Mutating a minibinder against a bacterial ferric uptake regulation protein

The target, ferric uptake regulation protein: MDIKRAQKLFVQFLRDNNFKVTKERLMLLEELLTSDGHLDADTLLFQVRQRGKKASRATVYRTLELLVQCGLARKSRLGREHYVYEKVTPGQRHDHMVCVQCGKIIEFFDPELEARQRQVCQEHGFRPSYFALQIHGVCADCRKAE

The starting minibinder, 63 residues long: QTFDDSAEVVPYYSDDGDDDDYFLLVFFEDKNGEDQSLTVEFAKGAEDEAFAYAKRVVRLYRQ

Predicted structure:
């Protein structure tokens, strides 16, 4: 997603919901959008500080929560003790199968499945922020050892 | 012609409390219909100058 468009979407969300538009919040959006893959709040804070920018830990957590609420970020556990975050990218593999025996993670994306999820939301008058399907089960390698 | 007819202007500031610096974020479309943004940093009391500067820059993008 283009950073200018993402900024406009985020600013619009903040103002519509009576949250302050701040230097720190816009900076953290930019840092997320220029990052690849999954990162936790402490990693994001570290990256911001490496660039000589200032942000409190509380500001990082709150901003990540706001980015998830507006649909610009997606959060997941992926078998970890704390949440990880990634930017929302159209067509990105954002669904996960997690092996409960070995912890193997298989990323996937199915546009027909997502379209069905949107249809279910519409049938209930529900406005989704993001989709993050997580399936827990047993991977092929673990099944062979059964 | 007014700056406000075709641009969204968003003032903002630092939430950490130590900075006296203020910001003006402007979203606009240039002459080609492409989305653009401009950020102007200014000190307290320079709001009118920051607004005038942003207006001039947007006008240049539309020439």
């Amino acid at each position: 997603m283009d950073i200018k468009r993402a900024q406009k979407l985020f600013v619009q969300f903040l103002r519509d919901n009576n949250f302050k538009v701040t230097k720190e919040r816009l900076m953290l959006l930019e840092e997320l959008l220029t990052s690849d893959g999954h990162l936790d709040a402490d990693t994001l804070l570290f990256q911001v500080r490496q660039r000589g920018k200032k942000a409190s830990r509380a500001t990082v957590y709150r901003t990540l929560e706001l980015l998830v609420q507006c649909g610009l970020a997606r959060k997941s556990r992926l078998g970890r003790e704390h949440y990880v975050y990634e930017k929302v990218t159209p067509g990105q593999r954002h669904d996960h199968m997690v092996c409960v025996q070995c912890g193997k993670i298989i990323e996937f994306f199915d546009p027909e499945l997502e379209a069905r999820q949107r249809q279910v939301c519409q049938e209930h008058g529900f406005r989704p922020s993001y989709f993050a399907l997580q399936i827990h089960g047993v991977c092929a390698d673990c099944r062979k050892a059964e | 012609q007014t700056f406000d007819d075709s641009a969204e202007v968003v003032p903002y500031y630092s939430d950490d409390g130590d900075d006296d610096d203020y910001f003006l974020l402007v979203f606009f479309e240039d002459k080609n219909g492409e989305d653009q943004s401009l950020t102007v940093e200014f000190a307290k009391g320079a709001e009118d100058e920051a607004f005038a500067y942003a207006k001039r820059v947007v006008r240049l993008y539309r020439q």

The target site combines a helical face, running from Lys4 to Arg15, with the stretch from Val21 to Leu26 and the loop residue Lys54. It is rich in positive charge, with hydrophobic surface at Val11, Val21 and Leu26. The binder meets it with three strands and an acidic loop.

All structures and binding effects here are computed, not measured. Every mutation is in the binder, and each candidate is built on and compared with the best design so far.

Problem 1. Is the p.Ser14Lys, p.Gln36Asp candidate predicted to bind worse than the starting design?

Solution. Yes, it is worse. Binder Ser14 had hydrogen bonded to target Glu24, and binder Gln36 to target Lys4. The candidate cannot be placed reliably on the target, so losing these bonds is only a possible cause.

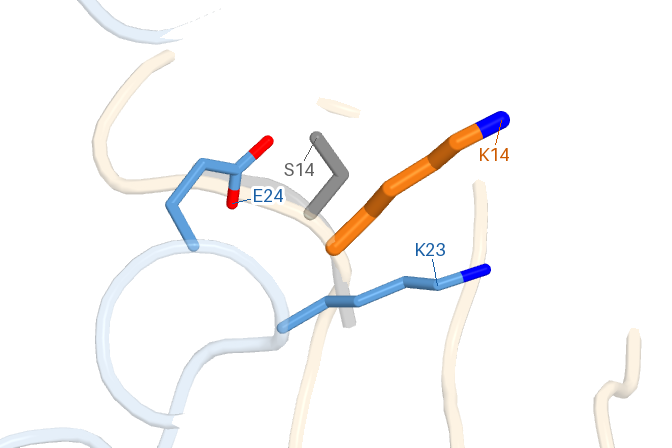
Binder p.Ser14Lys, with the old side chain gray, the new one orange, and target Lys23 and Glu24 blue. Dashes in these pictures mark polar contacts in a single prediction; the text goes by what most predictions agree on, which may be fewer bonds.

Problem 2. Label p.Ser14Asp with p.Asp35Gln as a gain, a loss or neutral for predicted binding.

Solution. A loss, with no dependable binding geometry. Binder Asp35 only grazed target Lys4. An aspartate replacing Ser14 may repel target Glu24, though the two effects cannot be separated.

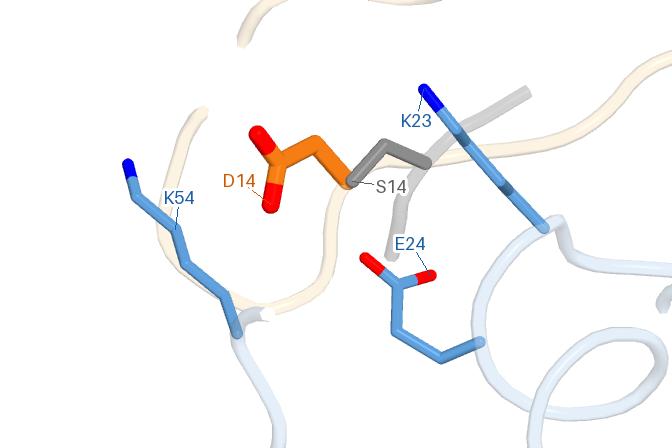
Binder p.Ser14Asp with target Lys23, Glu24 and Lys54.

Problem 3. True or false: with p.Glu8Phe and p.Gln36Arg, the binder is no longer expected to bind as well.

Solution. True, it is expected to bind less well. The new contacts are uncertain, but phenylalanine cannot keep binder Glu8's salt bridge to target Arg15, and arginine may be repelled by target Lys4.

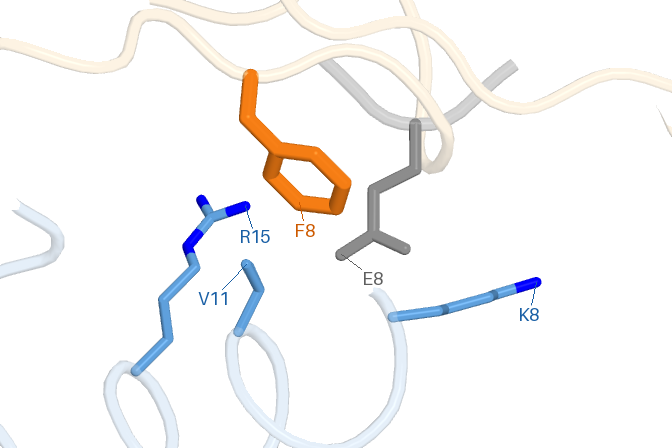
Binder p.Glu8Phe, overlaid on the earlier pose, with target Lys8, Val11 and Arg15.

Problem 4. Is predicted binding worse with p.Ser14Met and p.Asp15Glu?

Solution. Yes, it is worse. Binder Ser14 and Asp15 lay against target Lys23 and Thr22 respectively, and both hydrogen bonded to target Glu24. Longer side chains may fit this loop poorly, but the model is too uncertain to show it.

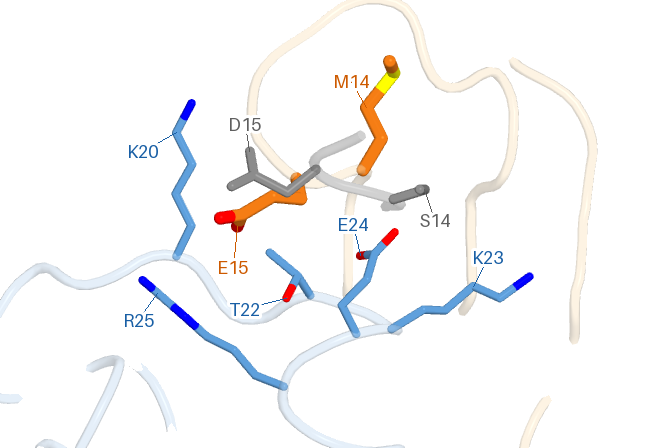
Binder p.Ser14Met and p.Asp15Glu with target Thr22, Lys23 and Glu24.

Problem 5. Label p.Tyr13Thr with p.Phe23Tyr as a predicted gain, loss or neutral change.

Solution. A gain, and both mutations are kept. Binder Thr13 preserves the backbone-to-backbone hydrogen bond with target Lys23. On the second strand, binder Tyr23 rests against that lysine as phenylalanine did and adds a hydrogen bond to it. The new hydroxyl plausibly helps, although threonine may contribute too.

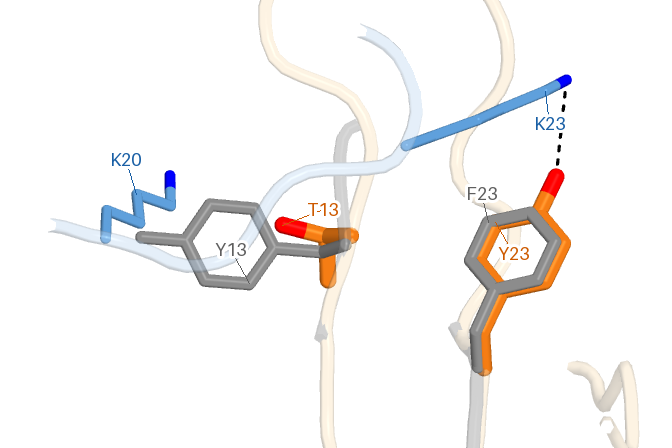
Binder p.Tyr13Thr and p.Phe23Tyr with target Lys20 and Lys23.

Problem 6. True or false: p.Ser14Asp with p.Ser37Pro weakens predicted binding.

Solution. True, by a wide margin, and no trustworthy pose emerges. Aspartate again risks repelling target Glu24. Binder Ser37 only brushed target Lys4 and Gln7, but proline lacks a backbone amide hydrogen and may disrupt the third strand.

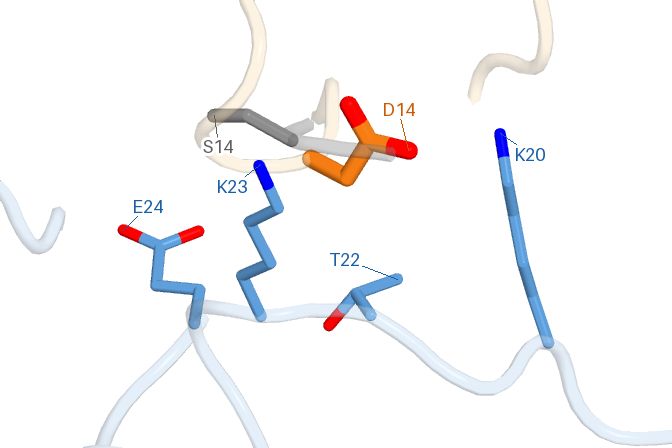
Binder p.Ser14Asp with target Thr22, Lys23 and Glu24.

Problem 7. Is the candidate with p.Gly17Pro, p.Leu25Ile, p.Asp35Glu and p.Thr39Gln predicted to bind worse than the best design so far?

Solution. No, it is far better, and all four carry forward. On the second strand, binder Leu25 skimmed target Val11 and Leu26, whereas Ile25 sits against target Gln7. Binder Glu35 keeps a salt bridge to target Arg5, and binder Gln39 just reaches target Gln7 and Leu26.

Binder Pro17 makes no lasting contact but may stiffen the loop, where neighbouring Asp16 trades an unfavourable approach to target Glu24 for a salt bridge with target Lys54. Binder Val10 loses target Val21, and binder Gln36 now touches target Lys4 without its hydrogen bond. No single mutation can take the credit.

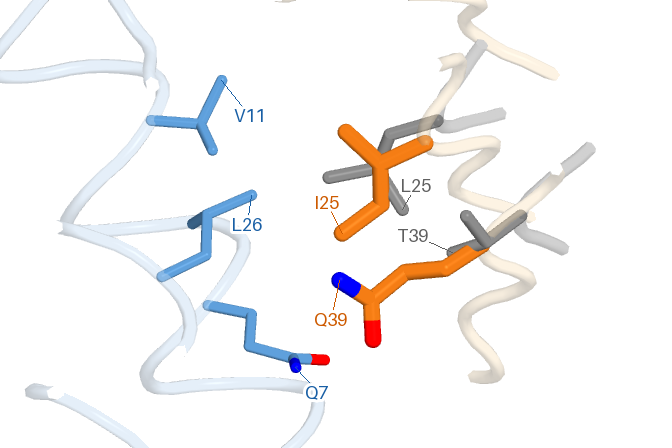
Binder p.Leu25Ile and p.Thr39Gln with target Gln7, Val11 and Leu26.

Problem 8. Label p.Thr13Tyr with p.Tyr23Phe as a gain, a loss or neutral for modelled binding.

Solution. A large loss, leaving the pose unresolved. This undoes candidate 5 and removes the hydroxyl that presumably bonds to target Lys23. The pair still matters in the newer design, though again the two change together.

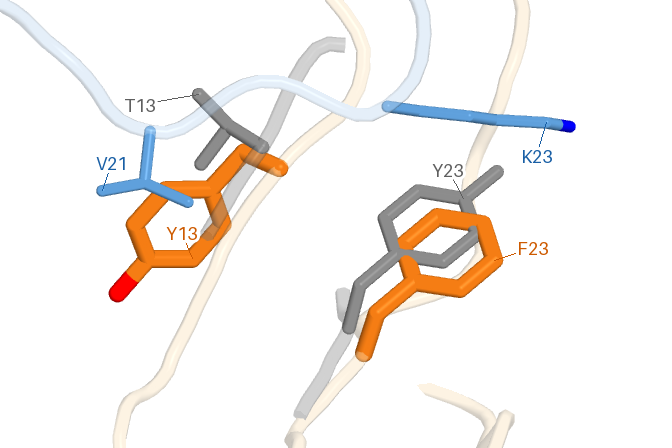
Binder p.Thr13Tyr and p.Tyr23Phe with target Val21 and Lys23.

Problem 9. True or false: with p.Glu8Trp and p.Arg59Asp, predicted binding falls.

Solution. False; it improves, and both mutations stay. On the first strand, binder Trp8 gives up the salt bridge to target Arg15 and lies across target Lys8, Val11 and Gln12. Binder Val10 also loses target Arg15, while binder Glu35 gains a salt bridge to target Lys8.

The broad ring probably suits this helical face, although phenylalanine here lost ground alongside p.Gln36Arg. Position 59, in the binder's helix, has no stable contact before or after, but added negative charge may suit the basic site.

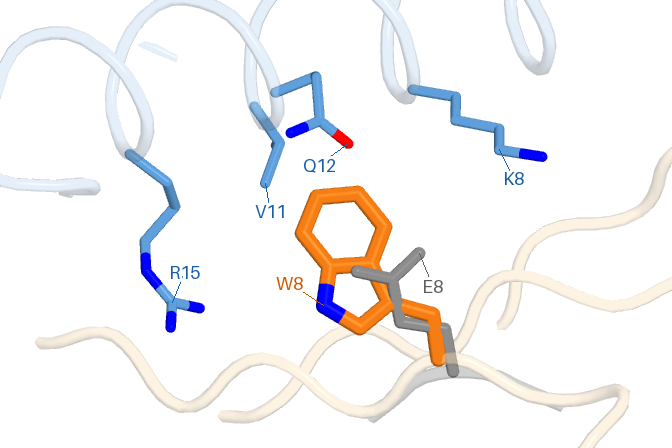
Binder p.Glu8Trp with target Lys8, Val11, Gln12 and Arg15.

Problem 10. Is the p.Asp15Tyr, p.Phe27Gln candidate expected to bind worse?

Solution. Yes, far worse, and its placement is unreliable. Binder Phe27 covered target Gln7, Lys8 and Val11, a patch that polar glutamine probably fills poorly. A bulky Tyr15 could also disturb the binder loop at target Thr22 and Glu24.

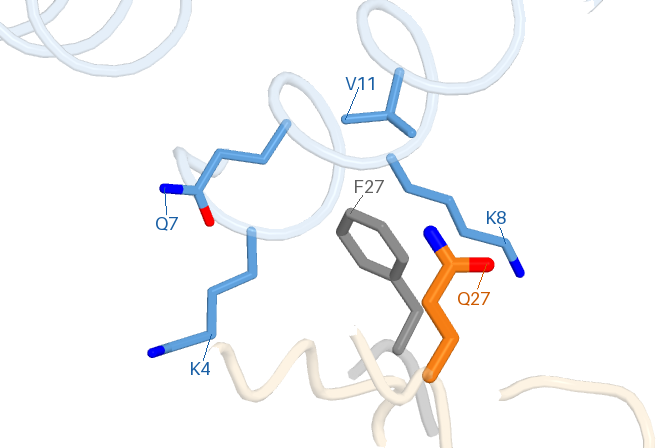
Binder p.Phe27Gln, overlaid on the earlier pose, with target Gln7, Lys8 and Val11.

Problem 11. Label p.Ala7Val with p.Asp21Asn as a predicted gain, loss or neutral change.

Solution. A gain, and both are retained. Neither loop position touches the target consistently, before or after, so the contacts do not explain the result.

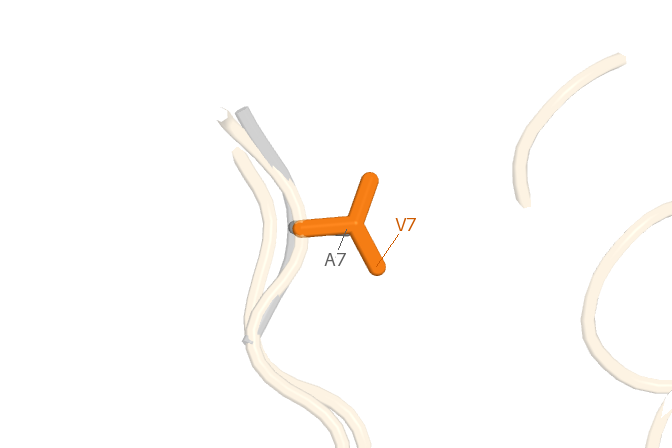
Binder p.Ala7Val, with no target residue near enough to draw.

Problem 12. True or false: p.Tyr12Asn, p.Asp15Met, p.Asp18Leu and p.Glu35Asp together reduce predicted binding.

Solution. True, sharply. Binder Tyr12 spanned target Val21, Thr22, Lys23 and Leu26, and binder Glu35 bridged target Arg5 and Lys8. Shorter side chains may not reach these partners. The binder loop also loses aspartates near target Thr22 and Lys54. Without a credible pose, the cause stays open.

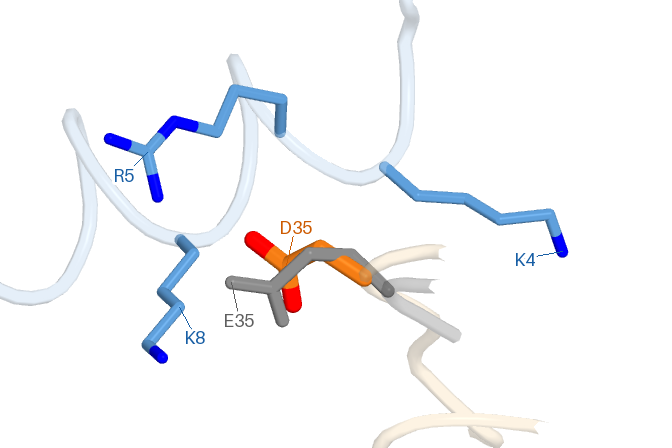
Binder p.Glu35Asp, overlaid on the earlier pose, with target Lys4, Arg5 and Lys8.

Problem 13. Is computed binding worse with p.Ser14Tyr and p.Phe27Val?

Solution. Yes, far worse, with no settled geometry. Tyrosine may be too large for serine's place beside target Lys23 and Glu24, and valine too small to replace the ring over target Gln7, Lys8 and Val11.

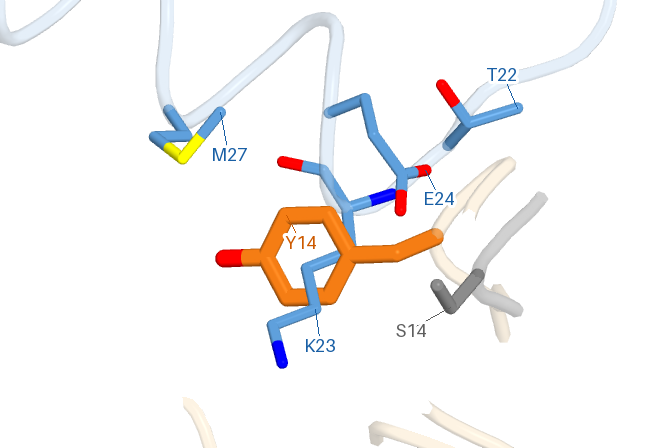
Binder p.Ser14Tyr, overlaid on the earlier pose, with target Thr22, Lys23 and Glu24.

Problem 14. Label p.Ile25Tyr with p.Phe27Trp as a gain, a loss or neutral for predicted binding.

Solution. A loss. Binder Tyr25 leaves target Gln7 and Leu26 to touch target Val11 and hydrogen bond to the backbone of target Lys8. Binder Trp27 keeps only that lysine. Binder Glu35 loses its bridge to the same lysine, and binder Ser37 its hydrogen bond to target Gln7. Two enlarged neighbours may crowd the interface.

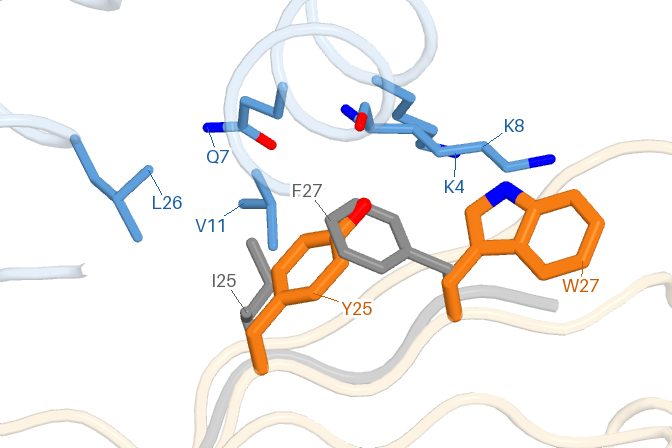
Binder p.Ile25Tyr and p.Phe27Trp with target Gln7, Lys8, Val11 and Leu26.

Problem 15. True or false: with p.Tyr12Leu and p.Phe27Trp, the binder is no longer predicted to bind as well.

Solution. True, and the drop is large. Binder Trp27 keeps phenylalanine's partners and bonds to the backbone of target Lys4, while binder Thr13 gains hydrogen bonds to target Val21. However, binder Leu12 and Asp15 lose target Thr22, and binder Ile25 and Ser37 lose their contacts with target Gln7. The added bonds apparently do not make up for the altered fit.

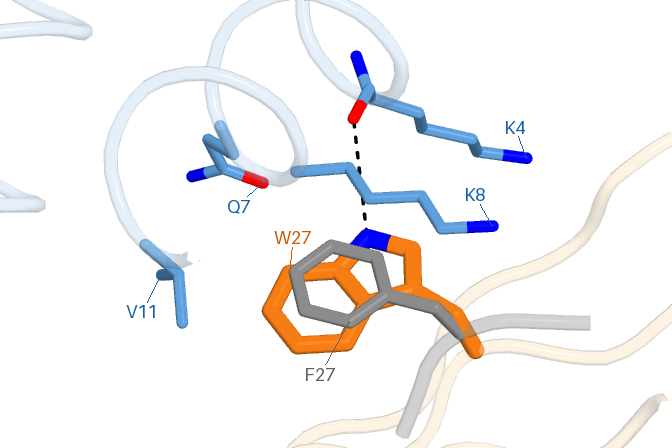
Binder p.Phe27Trp with target Lys4, Gln7, Lys8 and Val11.

Problem 16. Is the p.Val10Ala, p.Phe27Ile candidate predicted to bind worse?

Solution. Yes, far worse. Binder Ala10 hardly reaches target Val11, and binder Ile27 meets target Lys4 and Lys8 but abandons Gln7 and Val11. Binder Trp8 loses target Gln12, and binder Glu35 nears the like-charged target Asp2. Poorer cover of target Val11 is a plausible cause.

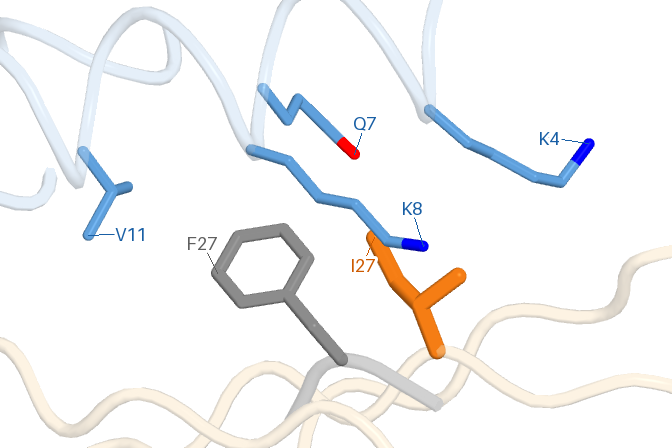
Binder p.Phe27Ile with target Lys4, Gln7, Lys8 and Val11.

The best design overall is candidate 11, predicted to bind far better than the start. It combines the mutations of candidates 5, 7, 9 and 11, and its interface is modelled with confidence.

Its sequence: QTFDDSVWVVPYTSDDPDDDNYYLIVFFEDKNGEEQSLQVEFAKGAEDEAFAYAKRVVDLYRQ

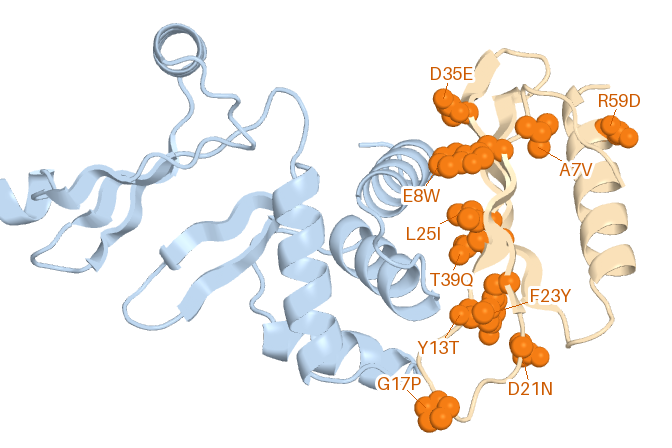
The final complex, with the target pale blue, the binder pale orange and side chains changed from the start as orange spheres.

Against the target's helical face, the predictions favour hydrophobic side chains of matching size: binder Trp8, Val10 and Phe27 around target Val11, and binder Ile25 against target Gln7 and Leu26. Along the target's Val21 to Glu24, they favour a broad ring at binder Tyr12, a backbone bond from Thr13, small polar residues at Ser14 and Asp15, and a hydroxyl-bearing ring at Tyr23.

They also favour acids facing the target's positive charges, with binder Asp16 at target Lys54, binder Asp19 at target Lys23, and binder Glu35 at target Arg5 and Lys8. Neutral polar binder Gln36 and Ser37 bond to target Lys4 and Gln7 respectively.

The predictions discourage replacing binder Ser14, Asp15 or Phe27, shrinking Val10 or Tyr12, charging position 36, or putting proline at 37. Each of these changes came with other mutations, so the warnings are inferences from groups of changes.